Designing a nanobody against a GrpB family protein

The surface covered by the starting nanobody was mostly one helix of the target, a GrpB family protein from Polycladomyces. There, hydrophobic side chains surrounded an aspartate, with an arginine and a proline-bearing loop nearby.

The target sequence: MPPHPDPIVVVPYDPAWPQVYEQEKEILTKALGSLVLSIHHIGSTAVPCLAAKPIVDILAGVPTLLPLSVYEDRLRPLGYVFQFHDREEGRLFFRKGMPRTHHLHIMEQDSEGFRHHLFFRDYLRLNPDLADEYAELKRRLAQQYREDRAAYVSGKTDWIRQILSRCGNCAGKAPSIGH

The starting nanobody: QVQLVESGGGPVEAGGSLRLSCAASGRNIDDYALAWFRQAPGKEREFLSVLLWLSAAKSIADSVKGRFTMSRDPAKITVYLQMNGLKPEDTAVYYCAAVRSNGVLTEKRLRSADDWGQGTQVTVSS

Folding the sequences together gives this model.
């Protein structure tokens, strides 16, 4: 019987996560320099009191996406490994750490997906009852689907889409918000 | 330092409407939240609404939900407070405040903002 390689683990909010982000933001700012317009803490670890997988998600806004090698050459010395380019959303995705400790998303700052990532974070920051609801959903899904990542992700995706539908200036298809 | 200028106050009849404006300048506010407060004579400042500039995510206090709404105009770097169904108890000086949007945005932290406008008077007659 093969062991499941990566069970879903949701942990209580760690008040150190903002410091982890700020330290990495400083490193990324130096490495990326004028290539980026802004760097943001996003995802569940950016929402106080929200239980999450202990992976700090970072969003970098750029004026326009440059060829991958421009970013990779600067990011590889920091331990980032390119994972994929979502061409419909216009998003480059990198991971750092074994096991993962950081995700880096690079997007055009004027894109709809960039705005959706910030809106999701900010809306939950402003609505602690909804953040609690999301935490409970994630805990329930982790218990039910501990070794079924597809089912876990599916259960979260609909809830995330409902939150994003509340954005008055967010038209079109909901972006792929990571877990 | 963010500079904030409120406008649009004045006298209004009960049941009427007003739209307040708060124009921001002095620095890029992409990383800021803008909030509306009001202060009636002899009372503490009351939180009304907050909008995070870059995302446009917003919240409104329960006491005015359904009557007041907040919005922004990115071209004018301005936030608005649309006030409908005004009552005499809405009479107050209305203030705009700016605070960095990082971390926890509690009402207490918003009250401790370093950047405030001078206020605009709203007077609701019965």
């Amino acid at each position: 019987m093969p062991p499941h390689p990566d069970p879903i683990v949701v942990v209580p909010y760690d008040p150190a996560w903002p410091q982890v982000y700020e330290q990495e933001k400083e490193i990324l700012t130096k490495a990326l320099g004028s290539l980026v317009l802004s760097i943001h803490h996003i995802g569940s670890t950016a929402v106080p009191c929200l239980a999450a997988k202990p992976i700090v998600d970072i969003l970098a806004g750029v004026p326009t996406l440059l060829p991958l090698s421009v970013y990779e050459d600067r990011l590889r010395p920091l331990g980032y490994v390119f994972q994929f380019h979502d061409r419909e959303e216009g998003r480059l995705f990198f991971r750092k750490g074994m096991p993962r400790t950081h995700h880096l998303h690079i997007m055009e700052q004027d894109s709809e997906g960039f705005r959706h990532h910030l809106f999701f974070r900010d809306y939950l920051r402003l609505n602690p009852d909804l953040a609690d609801e999301y935490a409970e959903l994630k805990r329930r899904l982790a218990q039910q689907y501990r070794e079924d990542r597809a089912a876990y992700v599916s259960g979260k995706t609909d809830w995330i889409r409902q939150i994003l539908s509340r954005c008055g200036n967010c038209a079109g298809k909901a972006p792929s918000i990571g877990h | 330092q963010v500079q904030l200028v409120e406008s649009g106050g004045g006298p209004v009849e009960a049941g009427g409407s007003l739209r307040l404006s708060c124009a921001a300048s002095g620095r890029n506010i992409d990383d800021y939240a803008l909030a509306w407060f009001r202060q009636a004579p002899g009372k503490e400042r009351e939180f009304l609404s907050v909008l995070l500039w870059l995302s446009a995510a917003k919240s409104i206090a329960d006491s005015v939900k359904g009557r007041f709404t907040m919005s922004r105009d990115p071209a004018k770097i301005t936030v608005y407070l649309q006030m409908n169904g005004l009552k005499p108890e809405d009479t107050a000086v209305y203030y705009c405040a700016a605070v960095r949007s990082n971390g926890v945005l509690t009402e207490k932290r918003l009250r401790s903002a370093d950047d405030w406008g001078q206020g605009t008077q709203v007077t609701v007659s019965s």

All structures and binding changes here came from computer prediction, and none was measured. Numbering runs sequentially along each chain, without an antibody scheme.

Initially, the binder's CDR2 loop laid Leu52, Leu54, Ser55 and Ala57 across target Leu118, Phe119, Asp122 and Leu126, with Ser55 hydrogen-bonding to Asp122. CDR3 reached target Arg125 and Pro48. Every mutation below was in the binder.

The first candidate had phenylalanine in place of Leu52, threonine in place of Ser55, valine in place of Ala57 and glutamate in place of Arg111. Predicted binding was essentially unchanged. Phe52 added contact with target Arg125 and Val57 with Tyr123, while Thr55 kept the hydrogen bond but lost Phe119. Position 111 stayed off the interface, and the start remained the running best.

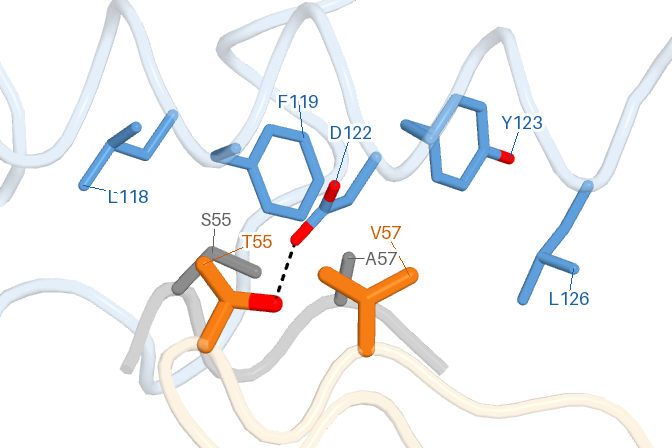
Threonine in place of Ser55 and valine in place of Ala57 near target Phe119 and Asp122, with old side chains gray, new ones orange and target residues blue. Throughout, dashed lines are the polar contacts of just the one model drawn; the description keeps to bonds found in a majority of the models.

Lysine in place of Leu52, with tryptophan in place of Ser59, gave a large predicted loss. No reliable complex emerged. A charge beside target Leu126, or a bulky ring where serine had just grazed it, may have been responsible.

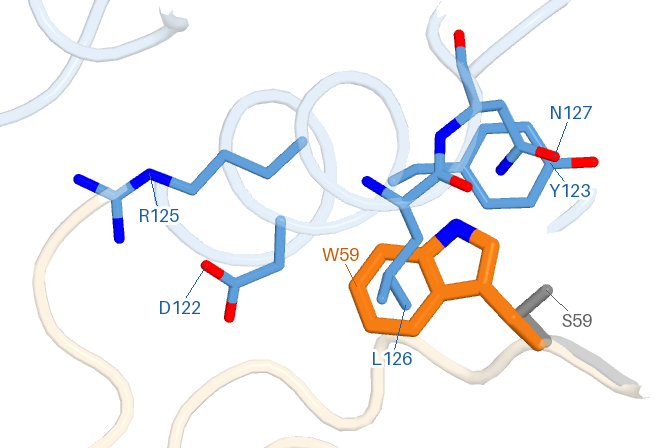
Tryptophan in place of Ser59, laid onto the earlier pose, near target Leu126 and Asn127.

Glycine in place of both Ala56 and Val104 made no appreciable predicted difference and was not kept. Position 56 had no lasting contact either way, and Gly104 gave up most of valine's contact with target Pro48, which therefore seemed dispensable.

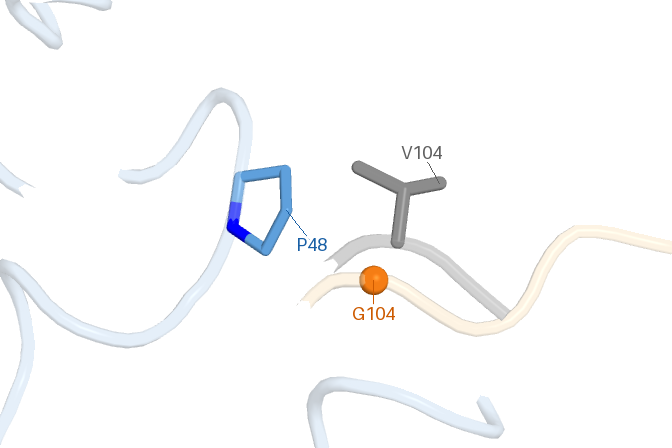
Glycine in place of Val104 beside target Pro48.

Tyrosine in place of Leu54 and arginine in place of Ala57 were expected to hurt. Tyr54 left target Leu118 for His40, and binder Ser55 lost packing against Leu118 and Asp122, although Arg57 kept alanine's partners. New salt bridges, from binder Asp31 to target Lys25 and binder Arg100 to target Glu22, apparently did not compensate. Asp31 also neared the like-charged Glu22.

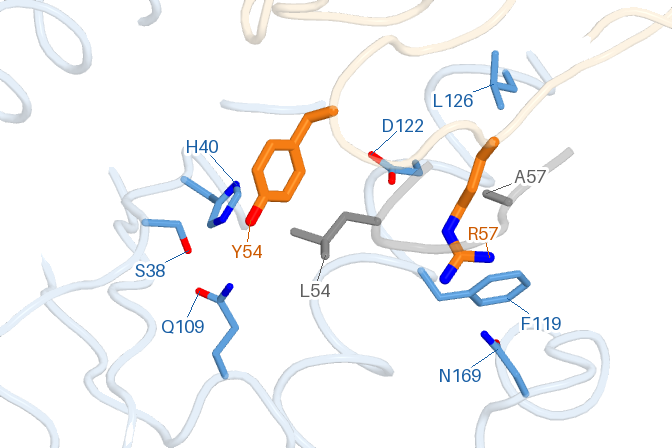
Arginine in place of Ala57 and tyrosine in place of Leu54, with target His40, Phe119 and Asp122.

Another candidate combined serine in place of Leu52, tyrosine in place of Leu54, phenylalanine in place of Ser55 and glutamate in place of Gly103. The predicted loss was large, and the binder could not be placed with confidence. Plausibly, Ser52 was too small to cover target Leu126, and Phe55 lacked the hydroxyl that had bonded to Asp122.

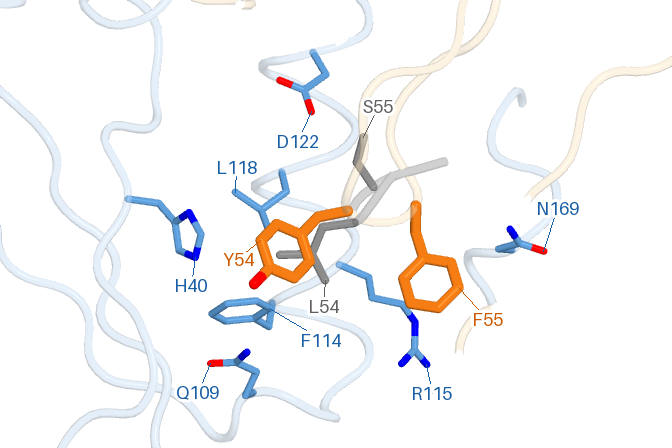
Phenylalanine in place of Ser55 and tyrosine in place of Leu54, with target Leu118 and Asp122.

Asparagine in place of Asp31, serine in place of Val50, proline in place of Ala56 and tyrosine in place of Lys58 were expected to hurt badly. The modelled arrangement became uncertain. The original residues had touched the target lightly at most, so contacts did not explain this; a distorted CDR2 was one possibility.

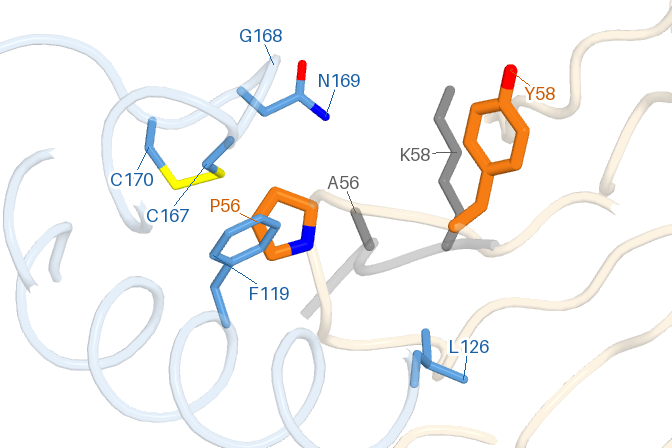
Tyrosine in place of Lys58 and proline in place of Ala56, laid onto the earlier pose, near target Phe119 and Leu126.

Next came histidine in place of Asp31, tyrosine in place of Leu52, isoleucine in place of Ser55 and proline in place of Ser59. They brought a steep predicted loss, with no dependable binding geometry. Isoleucine could not reproduce serine's hydrogen bond to target Asp122, but any of the mutations might have contributed.

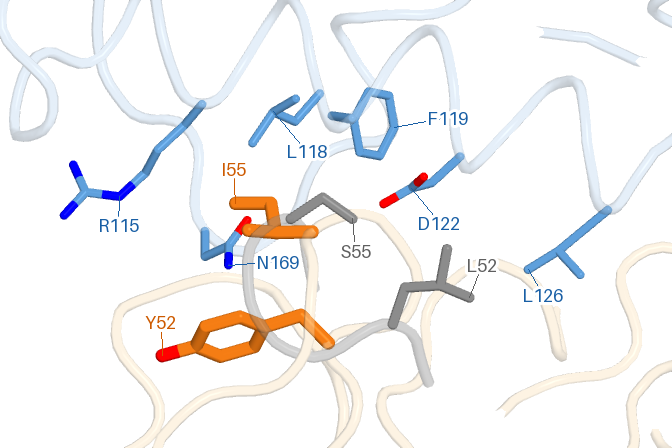
Isoleucine in place of Ser55 and tyrosine in place of Leu52, with target Asp122 and Leu126.

Histidine in place of Leu54 and proline in place of Ser55 were expected to hurt severely. Again, no trustworthy complex formed. The pair put a polar ring where leucine had met target Leu118, removed the hydroxyl facing Asp122 and probably constrained the loop.

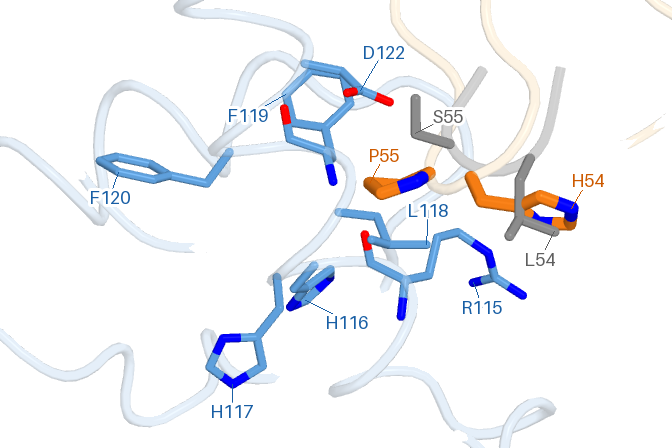
Proline in place of Ser55 and histidine in place of Leu54, laid onto the earlier pose, near target Leu118 and Asp122.

Phenylalanine in place of Leu52, with proline in place of Gly103, produced a predicted gain and became the running best. Phe52 retained target Asp122 and Leu126, while Pro103 pressed against Pro48 and Arg125, which glycine had only brushed. Binder Ser101 lost its backbone hydrogen bond to Arg125. Proline may have added surface and stiffened CDR3, though it was never tested alone.

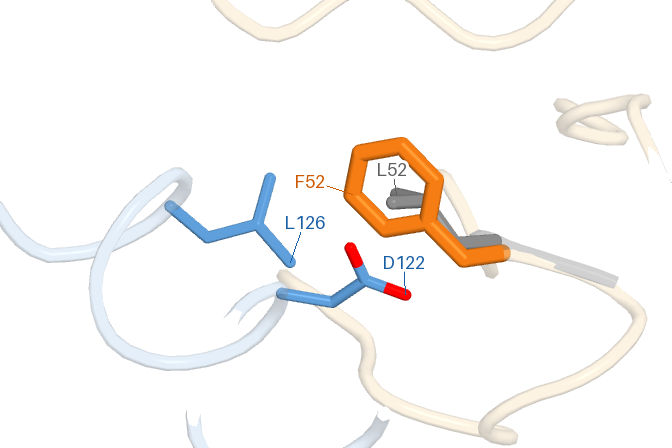
Phenylalanine in place of Leu52 against target Asp122 and Leu126.

On that background came tyrosine in place of Leu54, alanine in place of Ser55, glycine in place of Ala57 and isoleucine in place of Pro103. A heavy predicted loss followed, and the binder docked differently. Tyr54 made a backbone hydrogen bond with target Asp122, but Ala55 lost serine's bond there. Gly57 left Phe119, Asp122 and Tyr123, and Ile103 scarcely reached Pro48, suggesting that both loops had loosened their hold.

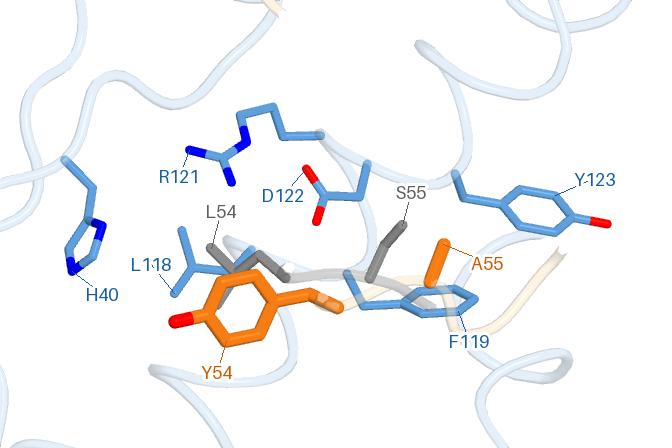
Tyrosine in place of Leu54 and alanine in place of Ser55 near target Leu118 and Asp122, with the old binder laid onto the new pose.

Lysine in place of Leu54, threonine in place of Ser55 and tyrosine in place of Ser59 were expected to hurt greatly. As the binder shifted, Lys54 abandoned target Leu118 and Tyr59 only skimmed Leu126 and Asn127. Thr55 preserved serine's contacts, so the other mutations were likelier causes.

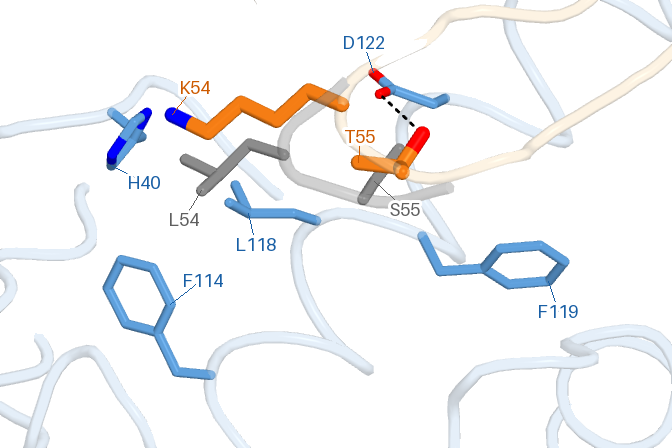
Threonine in place of Ser55 and lysine in place of Leu54, with target His40, Leu118 and Asp122.

Valine in place of Ala57, with tyrosine in place of both Leu105 and Glu107, was expected to help, and this candidate became the running best. Val57 extended its hydrophobic reach to target Leu126. Previously without steady contacts, position 107 now lay against Arg125 and position 105 grazed Pro48. The binder moved, gaining contact between its Phe52 and Arg125 and a salt bridge from its Asp31 to Lys25, while its Pro103 left Arg125 and its Val104 left Pro48. Valine had appeared in a neutral candidate earlier, so it could not simply take the credit.

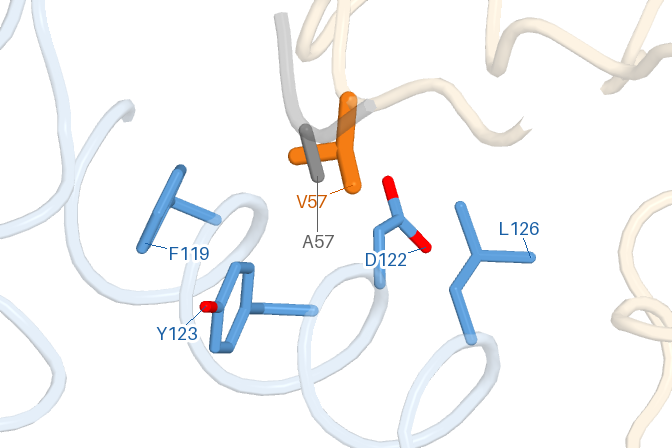
Valine in place of Ala57 among target Phe119, Asp122, Tyr123 and Leu126.

Methionine in place of Phe52, serine in place of Leu54, glycine in place of Pro103 and glutamate in place of Tyr107 added up to a predicted loss. In a shifted complex, Met52 kept phenylalanine's partners, and Ser54 traded packing on target Phe114 and Leu118 for a hydrogen bond to Arg121. Gly103 surrendered most contact with Pro18, Ala46 and Pro48, and Glu107 left Arg125. The thinner CDR3 packing seemed the likeliest cost.

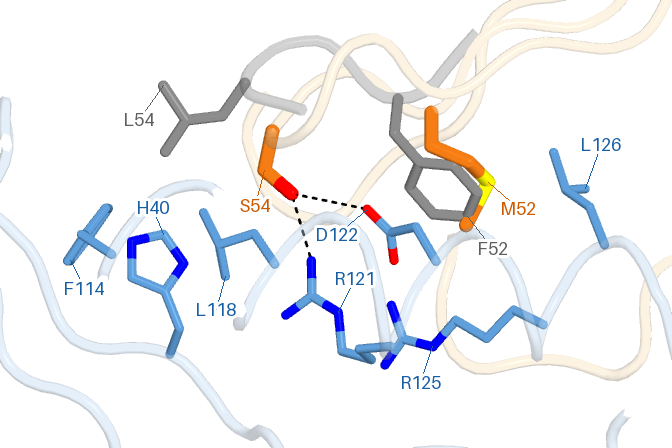
Serine in place of Leu54 and methionine in place of Phe52, with target Arg121, Arg125 and Leu126.

With leucine in place of Ser59, aspartate in place of Asn102 and histidine in place of Tyr105, the predicted loss was large. Leu59 drew back from target Leu126, Asp102 lost a light touch on Pro18, and His105 left Pro48. The salt bridge to target Lys25 disappeared, as did binder Phe52's contact with Arg125. These scattered changes singled out no one cause.

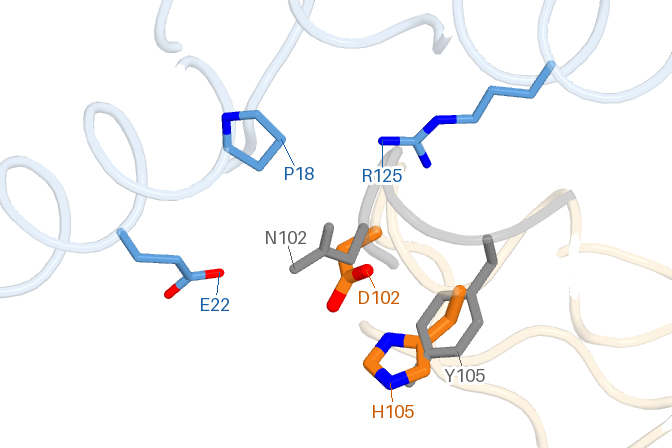
Aspartate in place of Asn102 and histidine in place of Tyr105, with target Pro18, Glu22 and Arg125.

Serine in place of Leu54, threonine in place of Lys58, leucine in place of Val99 and serine in place of Ala113 yielded a predicted gain and a new running best. Ser54 again exchanged hydrophobic packing for a hydrogen bond to target Arg121, this time with binder Pro103 and Tyr107 present. Thr58, like lysine, only brushed target Leu126, and positions 99 and 113 made no steady contact. The binder shifted, bringing its Asp30 onto His40 and restoring its Ser101 bond to Arg125, although its Asp31 approached Glu22.

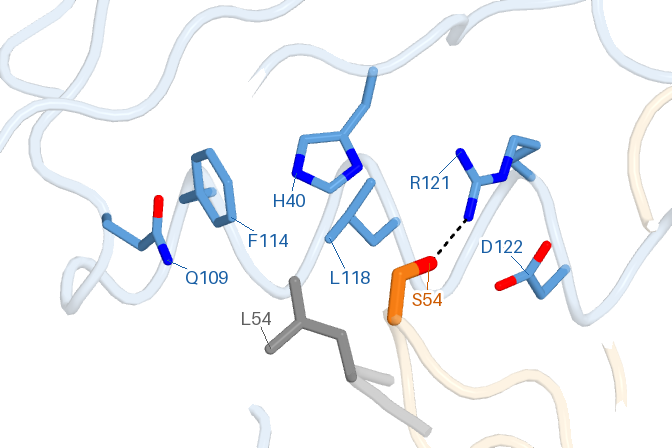
Serine in place of Leu54 near target Leu118, Arg121 and Asp122.

That candidate was the best overall, with a confidently modelled interface and a large predicted gain over the start. It carried Phe52, Ser54, Val57, Thr58, Leu99, Pro103, Tyr105, Tyr107 and Ser113.

Its sequence: QVQLVESGGGPVEAGGSLRLSCAASGRNIDDYALAWFRQAPGKEREFLSVLFWSSAVTSIADSVKGRFTMSRDPAKITVYLQMNGLKPEDTAVYYCAALRSNPVYTYKRLRSSDDWGQGTQVTVSS

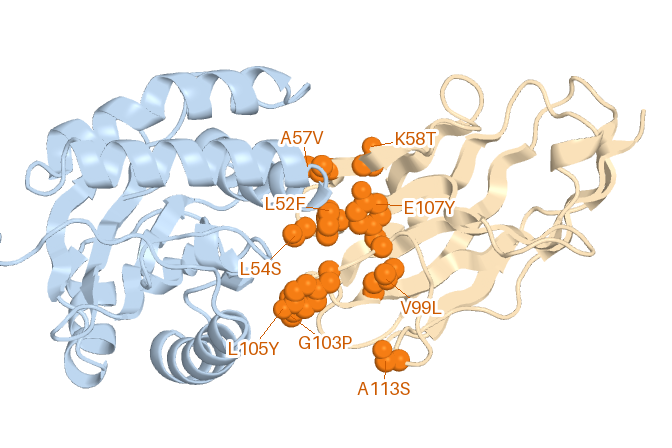
The final complex, with the target pale blue, the binder pale orange and side chains differing from the start as orange spheres.

Because mutations always came in groups, the lessons remained inferences. Against the target's helix, the predictions favored a hydrophobic residue such as phenylalanine at binder position 52, a small hydroxyl at 55 for target Asp122, and a compact nonpolar residue at 57 over Phe119. Position 54 accommodated leucine against target Leu118 or serine bonding to Arg121.

In CDR3, they favored proline at 103 and tyrosines at 105 and 107, which finally covered target Pro18, Tyr13, Pro48 and Leu126. Binder Asn102 hydrogen-bonded to target His41 and Arg125, while binder Asp31 and Arg100 paired with target Lys25 and Glu22. The predictions argued for avoiding loss of the hydroxyl at 55, tyrosine, histidine or lysine at 54, lysine, serine or tyrosine at 52, and anything bulkier than serine at 59.